# Changes to a minibinder for Campylobacter jejuni ribonuclease 3

The target was ribonuclease 3 from Campylobacter jejuni subsp. jejuni serotype O:6.

Target sequence: MKNIEKLEQSLTYEFKDKNLLIHALTHKSFKKSYNNERLEFLGDAVLDLVVGEYLFHKFAKDAEGDLSKLRAALVNEKSFAKIANSLNLGDFIFMSVAEENNGGKEKPSILSDALEAIIGAIHLEAGFEFAKTIALRLIEKNFPQIDAKILIKDYKTKLQEITQGKIGQTPQYETVRAFGPDHLKQFEIALMLDGKELARAIAGSKKEAQQMAAKIALEKLGAL

Starting binder sequence: QTEAEENLDVAKIFYRLATGMLEEAKQKFEAGETSQEVVEEMEEALRIAAGALTEAKEELRLAQ

Predicted starting complex, target first:
């Protein structure tokens, strides 16, 4: 017997209609009169909008082409399978014995489809805003490197290339202060070029604060 | 050094960088390596930097 209450705890959502959750967990190989394909269709649309809106606000200076690449990097089978694995979702999916013997519980396509179907089910029962809240929590938990995708755009290196190439100077980053409890420490960094402060930022690590200060200087230059 | 003098020095740095970035964008556009849109973005950045430089010069003049 599958313990769907454990899954609901991991989702932080308790279904009023448990049959809706069972529908979302039913792979077509299970040979019921129902399966999760229609819920997956709906959940795919919900997740695409949730991620699109999230990226739109989070990366306000990014061009549409960059936003589209970021969305494609999150709204895909591999990403959703990772989230599904964090929920142990494979243990809750109803599939045929043949599919299970072929490793169905670990198949990215089956895991991704079930996750999308669950989001579609939450949307139907609780509405878009509730489905959005849950989806974003799951995404942020499993991809804390969404913040680190700012670091894929290595602002420090980009700024250095500009300043070195144009005026022969290298940015210097000075720690103005460090404050707060050890587990919540904050660092204030001043970005210096030719002895003048161009920008400053505060973050939970020196490296993060340096990147944010570089980003601010690039924004002032219109180079983002 | 006064605050007005420091602000002028910072504005000069941004103006020099924006000028160099625009010149590079124009060279790349002529070589087919970038778009007209990128050149226009660098032109706007230079206008902003030039305006900030003019403002910083006037504020220094008024503070003397």
């Amino acid at each position: 017997m599958k313990n769907i209450e454990k899954l609901e705890q991991s989702l932080t959502y308790e279904f009023k209609d448990k049959n809706l959750l069972i529908h979302a967990l039913t792979h077509k190989s299970f040979k019921k009169s129902y399966n999760n394909e229609r819920l997956e269709f709906l959940g795919d649309a919900v997740l695409d909008l949730v991620v699109g809106e999230y990226l739109f606000h989070k990366f306000a200076k990014d061009a549409e082409g960059d936003l589209s690449k970021l969305r494609a990097a999150l709204v895909n089978e591999k990403s959703f399978a990772k989230i599904a694995n964090s929920l142990n979702l494979g243990d809750f999916i109803f599939m045929s014995v043949a599919e299970e013997n072929n490793g169905g519980k670990e198949k990215p396509s089956i895991l991704s489809d079930a996750l999308e179907a669950i989001i579609g089910a939450i949307h139907l029962e609780a509405g878009f805003e509730f489905a959005k809240t849950i989806a974003l929590r799951l995404i942020e938990k499993n991809f804390p490197q969404i913040d680190a995708k700012i670091l894929i755009k290595d602002y420090k290196t980009k700024l250095q290339e500009i300043t070195q190439g144009k005026i022969g100077q290298t940015p210097q980053y000075e720690t103005v202060r460090a404050f707060g409890p050890d587990h919540l420490k904050q660092f204030e960094i001043a970005l210096m070029l030719d002895g003048k402060e161009l920008a400053r930022a505060i973050a939970g690590s020196k490296k993060e604060a340096q990147q944010m200060a570089a980003k601010i200087a690039l924004e002032k230059l219109g180079a983002l | 050094q006064t605050e007005a003098e420091e602000n002028l020095d910072v504005a000069k740095i941004f103006y020099r960088l924006a000028t160099g970035m625009l010149e590079e964008a124009k060279q790349k556009f002529e070589a087919g390596e970038t778009s007209q849109e990128v050149v226009e973005e660098m032109e706007e950045a230079l206008r902003i930097a030039a305006g900030a430089l003019t403002e910083a010069k006037e504020e220094l003049r008024l503070a003397q």

All structures and binding effects described here were computed, not measured.

1. The starting design was the first template, the best design so far against which a variant was compared. F14T changed a phenylalanine in the binder's first helix that lay against target L198, K220 and L221. Binding was evaluated for F14T, which was predicted to hurt it. The variant could not be placed reliably on the target. Threonine is small and partly polar, so it probably left bare the nonpolar surface that the ring had covered.

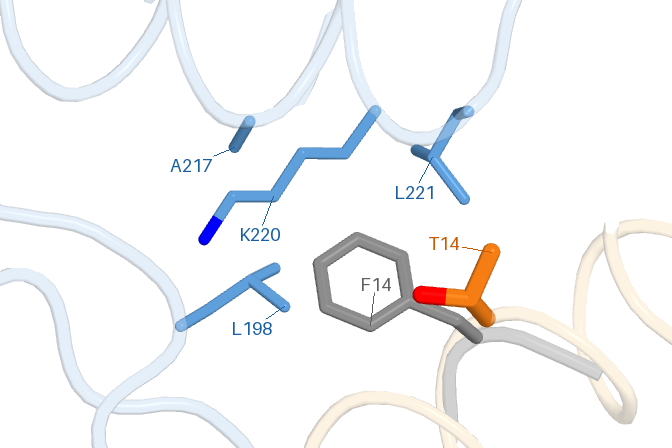
F14T with the old side chain in gray, the new one in orange, and target L198, A217, K220 and L221 in blue. Each close-up shows one of several predicted models, with close polar atoms joined by dashes; some don't hold up in repeat predictions, and the text doesn't count them.

2. F14V put valine in place of the same ring, beside target L198, K220 and L221. For this variant, the predicted strength of binding shrank, and again no trustworthy binding arrangement emerged. Valine has roughly threonine's shape without the hydroxyl, which suggested that polarity alone had not been the problem.

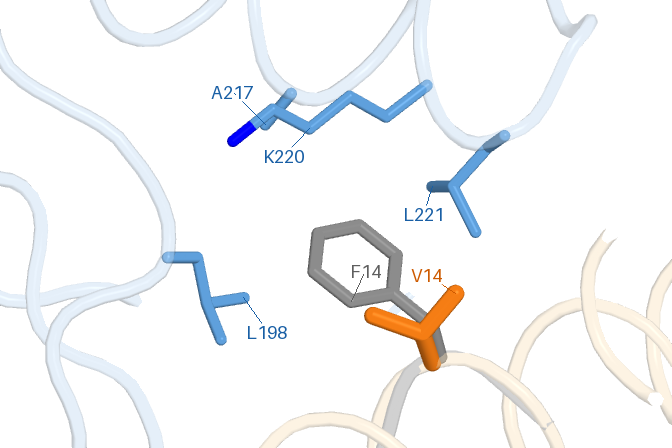
F14V laid onto the template's pose, with target L198, A217, K220 and L221.

3. F14L tried a longer aliphatic side chain at that same patch. With F14L, the modelled binder held the target less firmly, and its position was uncertain. Even leucine could not stand in for phenylalanine, so the site seemed to need the reach or flat face of a ring. The template kept F14.

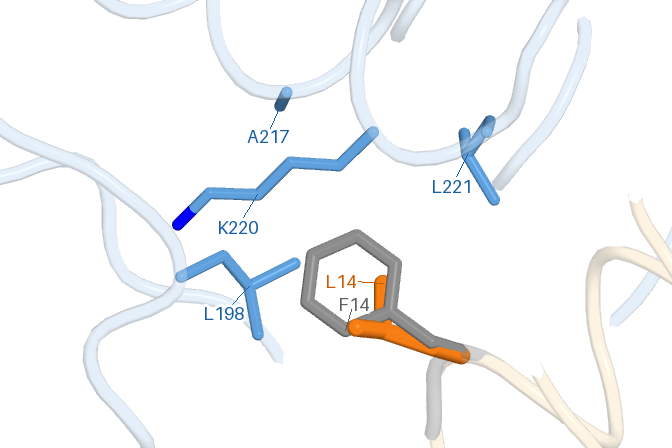
F14L laid onto the template's pose, with target L198, A217, K220 and L221.

4. I13E changed the neighboring binder residue, which rested on K196 and L198 in a target strand. On this prediction, I13E would make binding weaker. No dependable pose was found. A glutamate might in principle pair with K196, but pressing a charge against L198 probably cost more than such a pair could return. I13 stayed.

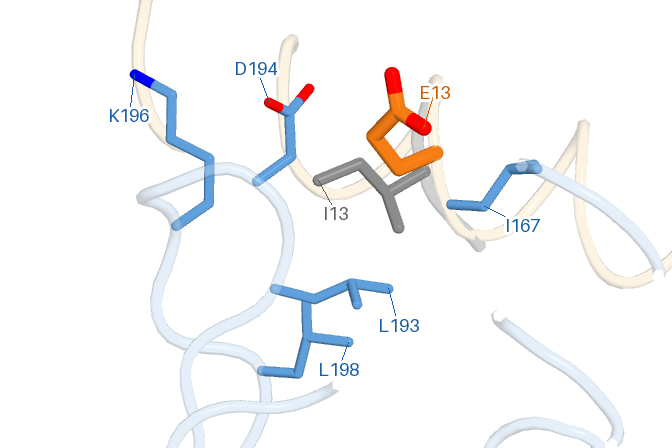
I13E laid onto the template's pose, with target I167, L193, D194, K196 and L198.

5. L17Y altered a leucine one helical turn beyond binder F14, nestled among target T163, I167 and L221. Binding was evaluated for L17Y, which hurt it in the prediction and left the docking unresolved. This leucine bridged two target helices, and a rigid, hydroxyl-tipped ring may have been too large or too polar for the space between them. L17 was retained.

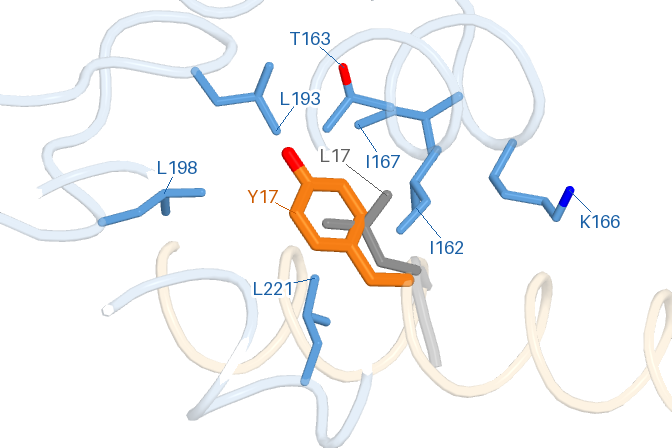
L17Y laid onto the template's pose, with nearby target residues including T163, I167 and L221.

6. M21I replaced a methionine, another turn along the binder's first helix, that touched target I162, L221 and A223. For the M21I variant, the predicted strength of binding persisted. Isoleucine kept I162 and L221 but not A223, and binder E24 no longer lay against target K166. Covering the two larger hydrophobic residues was apparently enough. The change was not carried forward.

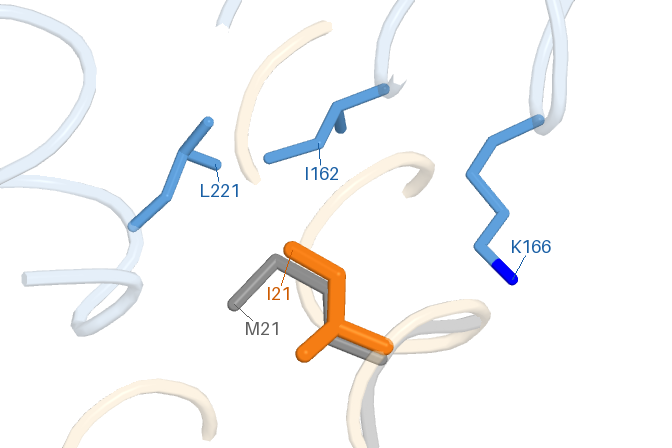
M21I, with the old binder laid onto the new pose, beside target I162, K166 and L221.

7. V10A shortened a first-helix residue that only grazed target K196, E197 and L198. With V10A, the binder was predicted to hold the target about as firmly. Alanine settled against L198, while binder F14 gained a contact with target A217 and binder E37 one with target K82. These additions brought no clear benefit, and the valine's extra bulk seemed dispensable. The template was unchanged.

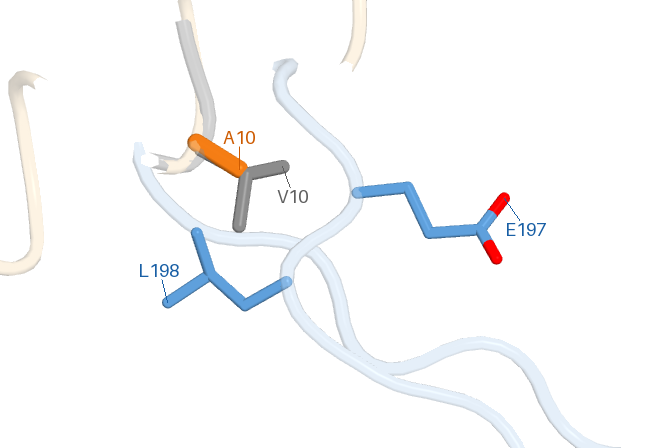
V10A, with the old binder laid onto the new pose, beside target E197 and L198.

8. M21Y introduced a ring where methionine met target I162, L221 and A223. On this prediction, M21Y would make binding weaker, and the variant had no convincing placement. Since isoleucine had been tolerated, the site probably suited an aliphatic side chain better than a bulky aromatic one with a polar tip. M21 remained.

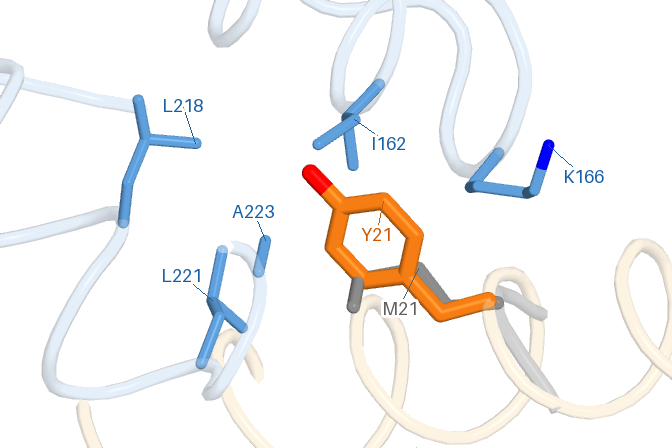
M21Y laid onto the template's pose, with target I162, K166, L218, L221 and A223.

9. F14W enlarged the binder ring that lay against target L198, K220 and L221. Binding was evaluated for F14W, which was predicted to help it greatly. Tryptophan kept all three partners and added A217. Elsewhere, binder E6 came against target K196, and M42 and A45 of the binder's second helix reached target G222 and L221, respectively. The broad indole probably filled the space between the target's strand and helix more completely, consistent with the losses from all three smaller residues. This variant became the template.

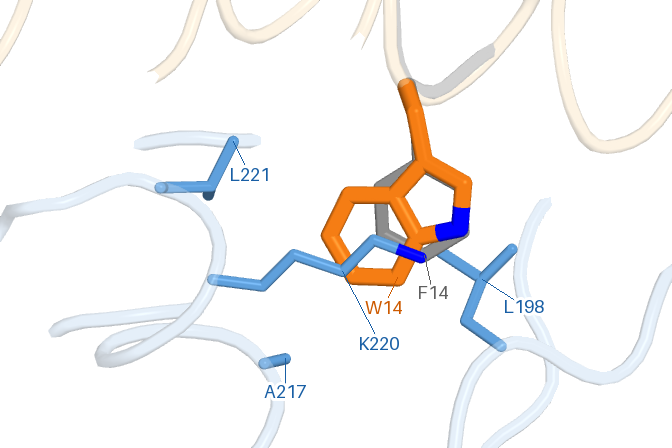
F14W, with the old binder laid onto the new pose, beside target L198, A217, K220 and L221.

10. L17K/E41A combined two changes. Binder L17 had sat among target T163, I167 and L221, while E41, in the second helix, had only brushed target G222. For this variant, the predicted strength of binding shrank. The binder adopted a different pose, with K17 touching target F59 and forming a salt bridge to D62, and A41 touching target L151 and I152. A charge in the original hydrophobic site was a plausible cause, although the paired changes could not be separated. Neither was kept.

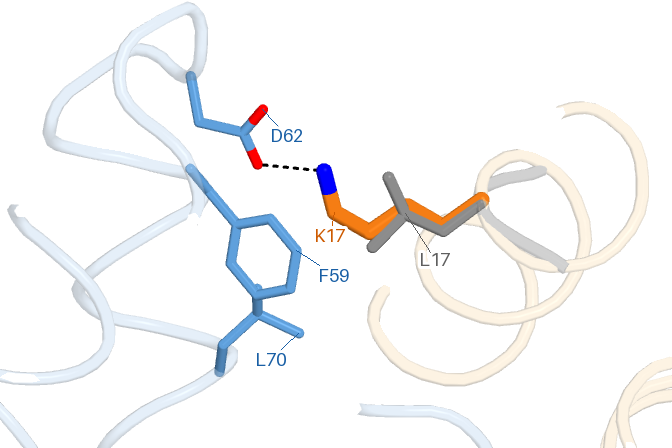
L17K, with the old binder laid onto the new pose, beside target F59, D62 and L70.

11. M21Y was next made in the W14 template, where the methionine touched only target I162. With M21Y, the modelled binder held the target far less firmly. Tyrosine contacted target K158, I162 and A223, so the wider reach did not explain the loss. The ring may have been awkward to accommodate, as suspected earlier, and it was not adopted.

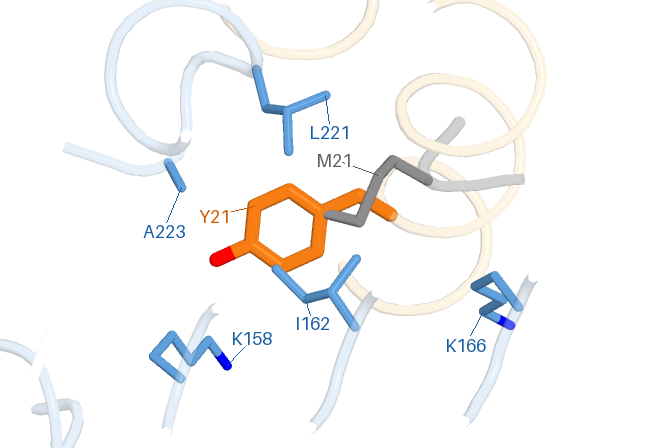
M21Y with target K158, I162, K166, L221 and A223.

12. G20D added an acidic side chain where a first-helix glycine came just within reach of target K166. On this prediction, G20D would make binding weaker. Aspartate lay against K166 without forming a salt bridge. Binder L17 also gained contact with K166, but binder E24 lost its packing there, and binder I13 lost target L193. The added side chain may have disturbed the seating of the helix with no charge pair to compensate. G20 stayed.

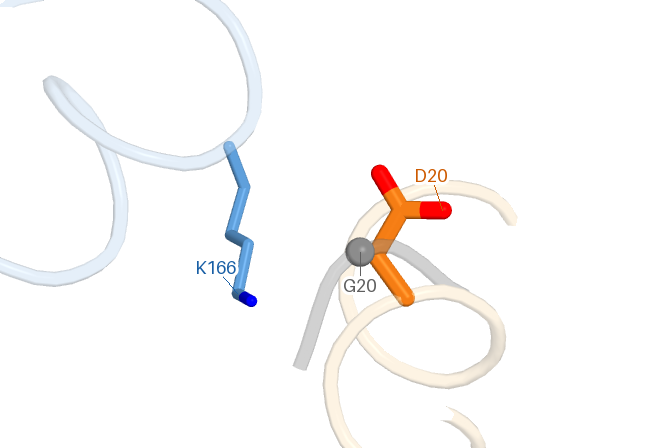
G20D beside target K166.

13. M21L/M42R replaced two binder methionines, M21 against target I162 and M42 against G222 in the loop at the target's C-terminal end. Binding was evaluated for the pair, which helped it in the prediction. L21 touched both I162 and L221, while R42 hydrogen-bonded to the backbone of G222 and lay against A223. Leucine plausibly fitted the hydrophobic patch well, and arginine's long side chain offered a donor to an exposed carbonyl. Neither change was tested alone, so the gain belonged to the pair, and both entered the template.

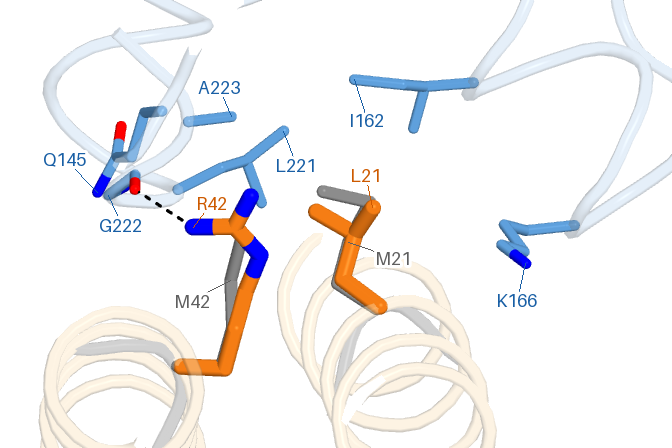
M21L/M42R with target Q145, I162, K166, L221, G222 and A223.

14. D9S/S35R changed binder D9, which lay against target K196 and formed a salt bridge with it, and binder S35, a loop residue that skimmed target P144. For this variant, the predicted strength of binding held about steady. Serine still touched K196 without the salt bridge, and arginine contacted target E140. Either the bridge contributed little or the two changes offset each other. The template kept D9 and S35.

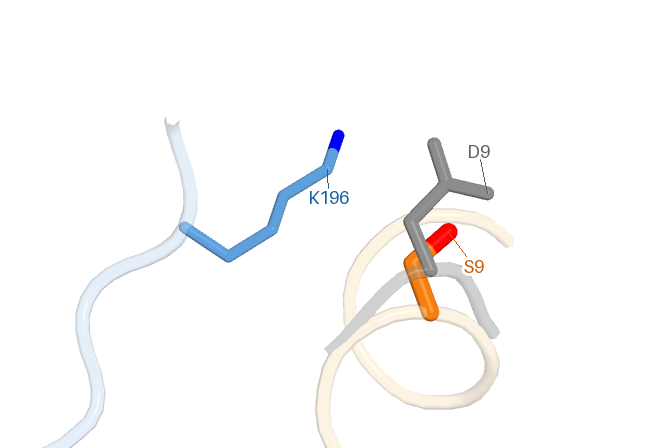
D9S beside target K196.

15. E6V removed another first-helix acid that rested on target K196 and formed a salt bridge with it. With E6V, the binder was expected to hold the target about as firmly. Valine scarcely reached K196, and binder I13 lost its contact with target L193. The glutamate's charge thus seemed unnecessary, perhaps because exposed salt bridges compete with water and binder D9 was still available. The change was not kept.

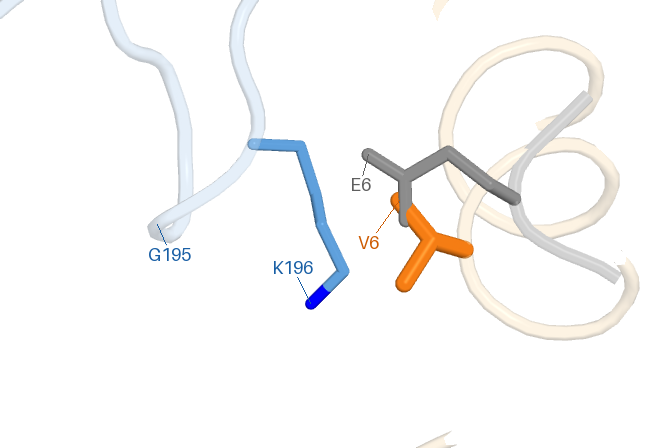
E6V beside target G195 and K196.

16. L17K, this time alone, replaced the binder leucine that sat among target T163, I167 and L221. On this prediction, L17K would make binding much weaker. The binder could not be positioned with any certainty. Lysine was therefore harmful in the model even without E41A, probably because this largely nonpolar site offered its charge no partner. The template kept L17.

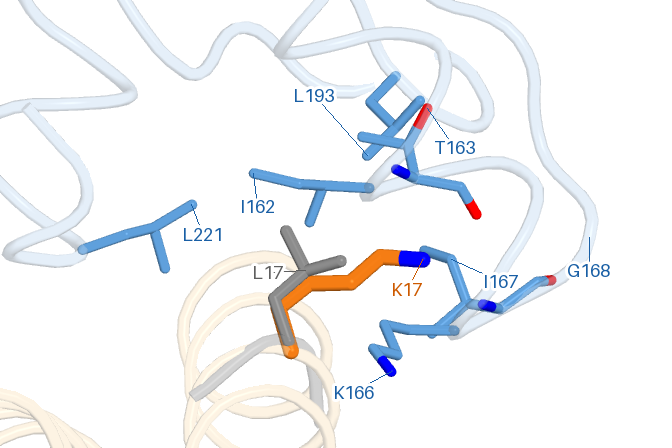
L17K laid onto the template's pose, with nearby target residues including T163, K166, I167 and L221.

17. E6Y put a ring in place of the binder glutamate that paired with target K196. Binding was evaluated for E6Y, which was predicted to help it. Tyrosine gave up the salt bridge but lay against K196 and hydrogen-bonded to the backbone of target E197. An aromatic face can cover a lysine's hydrocarbon stem while the hydroxyl reaches a strand's backbone. Valine had done neither, which may explain why merely removing the charge had brought no gain. This variant became the template.

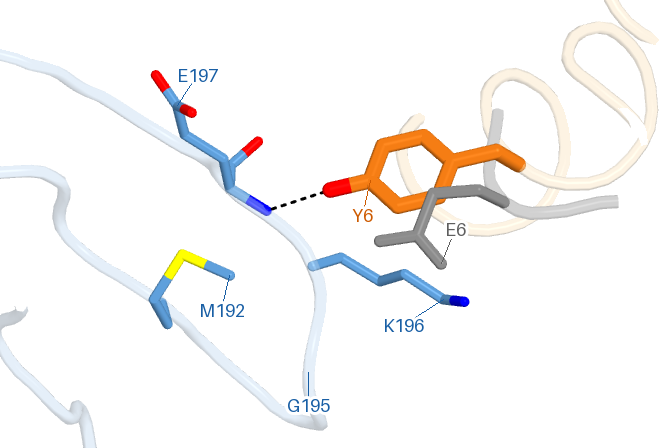
E6Y with target M192, G195, K196 and E197.

18. W14V put a small branched residue where the binder's tryptophan met target L198, A217, K220 and L221. For the W14V variant, the predicted strength of binding shrank sharply. Valine made only a glancing contact with L221, although binder L17 gained one with target K166. The improvements elsewhere evidently could not make up for emptying this site, and W14 was retained.

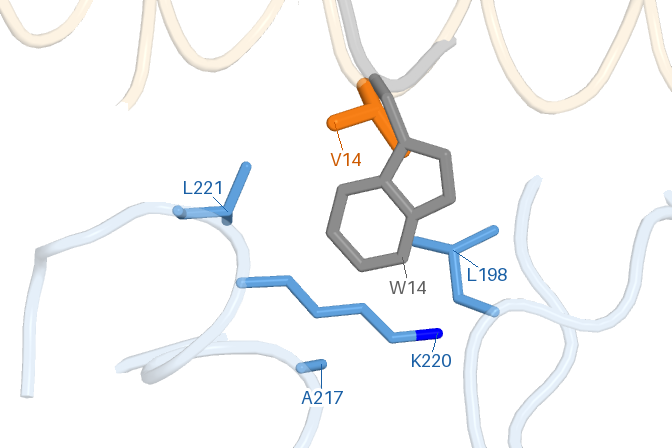
W14V with target L198, A217, K220 and L221.

The best design overall was the variant from step 17, which carried E6Y/F14W/M21L/M42R. It was predicted to bind far better than the starting design, with a confidently modelled interface.

Final binder sequence: QTEAEYNLDVAKIWYRLATGLLEEAKQKFEAGETSQEVVEEREEALRIAAGALTEAKEELRLAQ

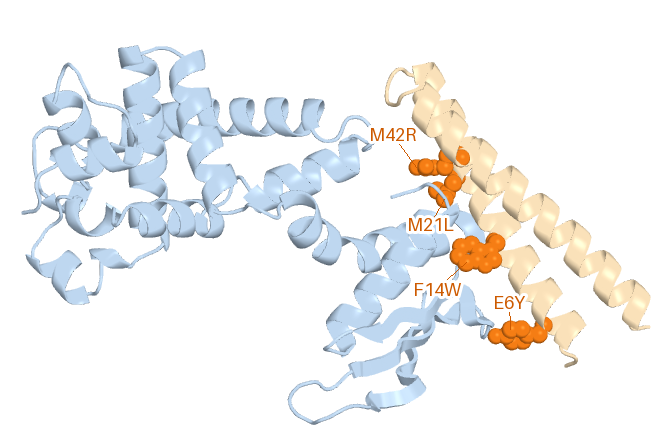
The whole final complex, with the target in pale blue, the binder in pale orange, and side chains that differ from the start as orange spheres.

For this target, the predictions favored a hydrophobic stripe along the binder's first helix, formed by positions 13, 14, 17 and 21. Position 14 needed a large aromatic side chain, best of all tryptophan, against target L198, A217, K220 and L221. Position 13 favored isoleucine over glutamate beside target L193, K196 and L198. Position 17 favored leucine among target T163, I167 and L221. Position 21 suited an aliphatic residue against target I162 and L221, with methionine, isoleucine and leucine all accommodated.

Around that stripe, the predictions favored hydrogen bonds to the target's backbone, from binder Y6 to E197 and from binder R42 to G222, although R42 was only assessed together with L21. The salt bridges to target K196 appeared individually expendable. The choices to avoid, on these predictions, were smaller residues at binder position 14, glutamate at 13, lysine at 17, tyrosine at 17 or 21, and aspartate in place of the glycine at 20.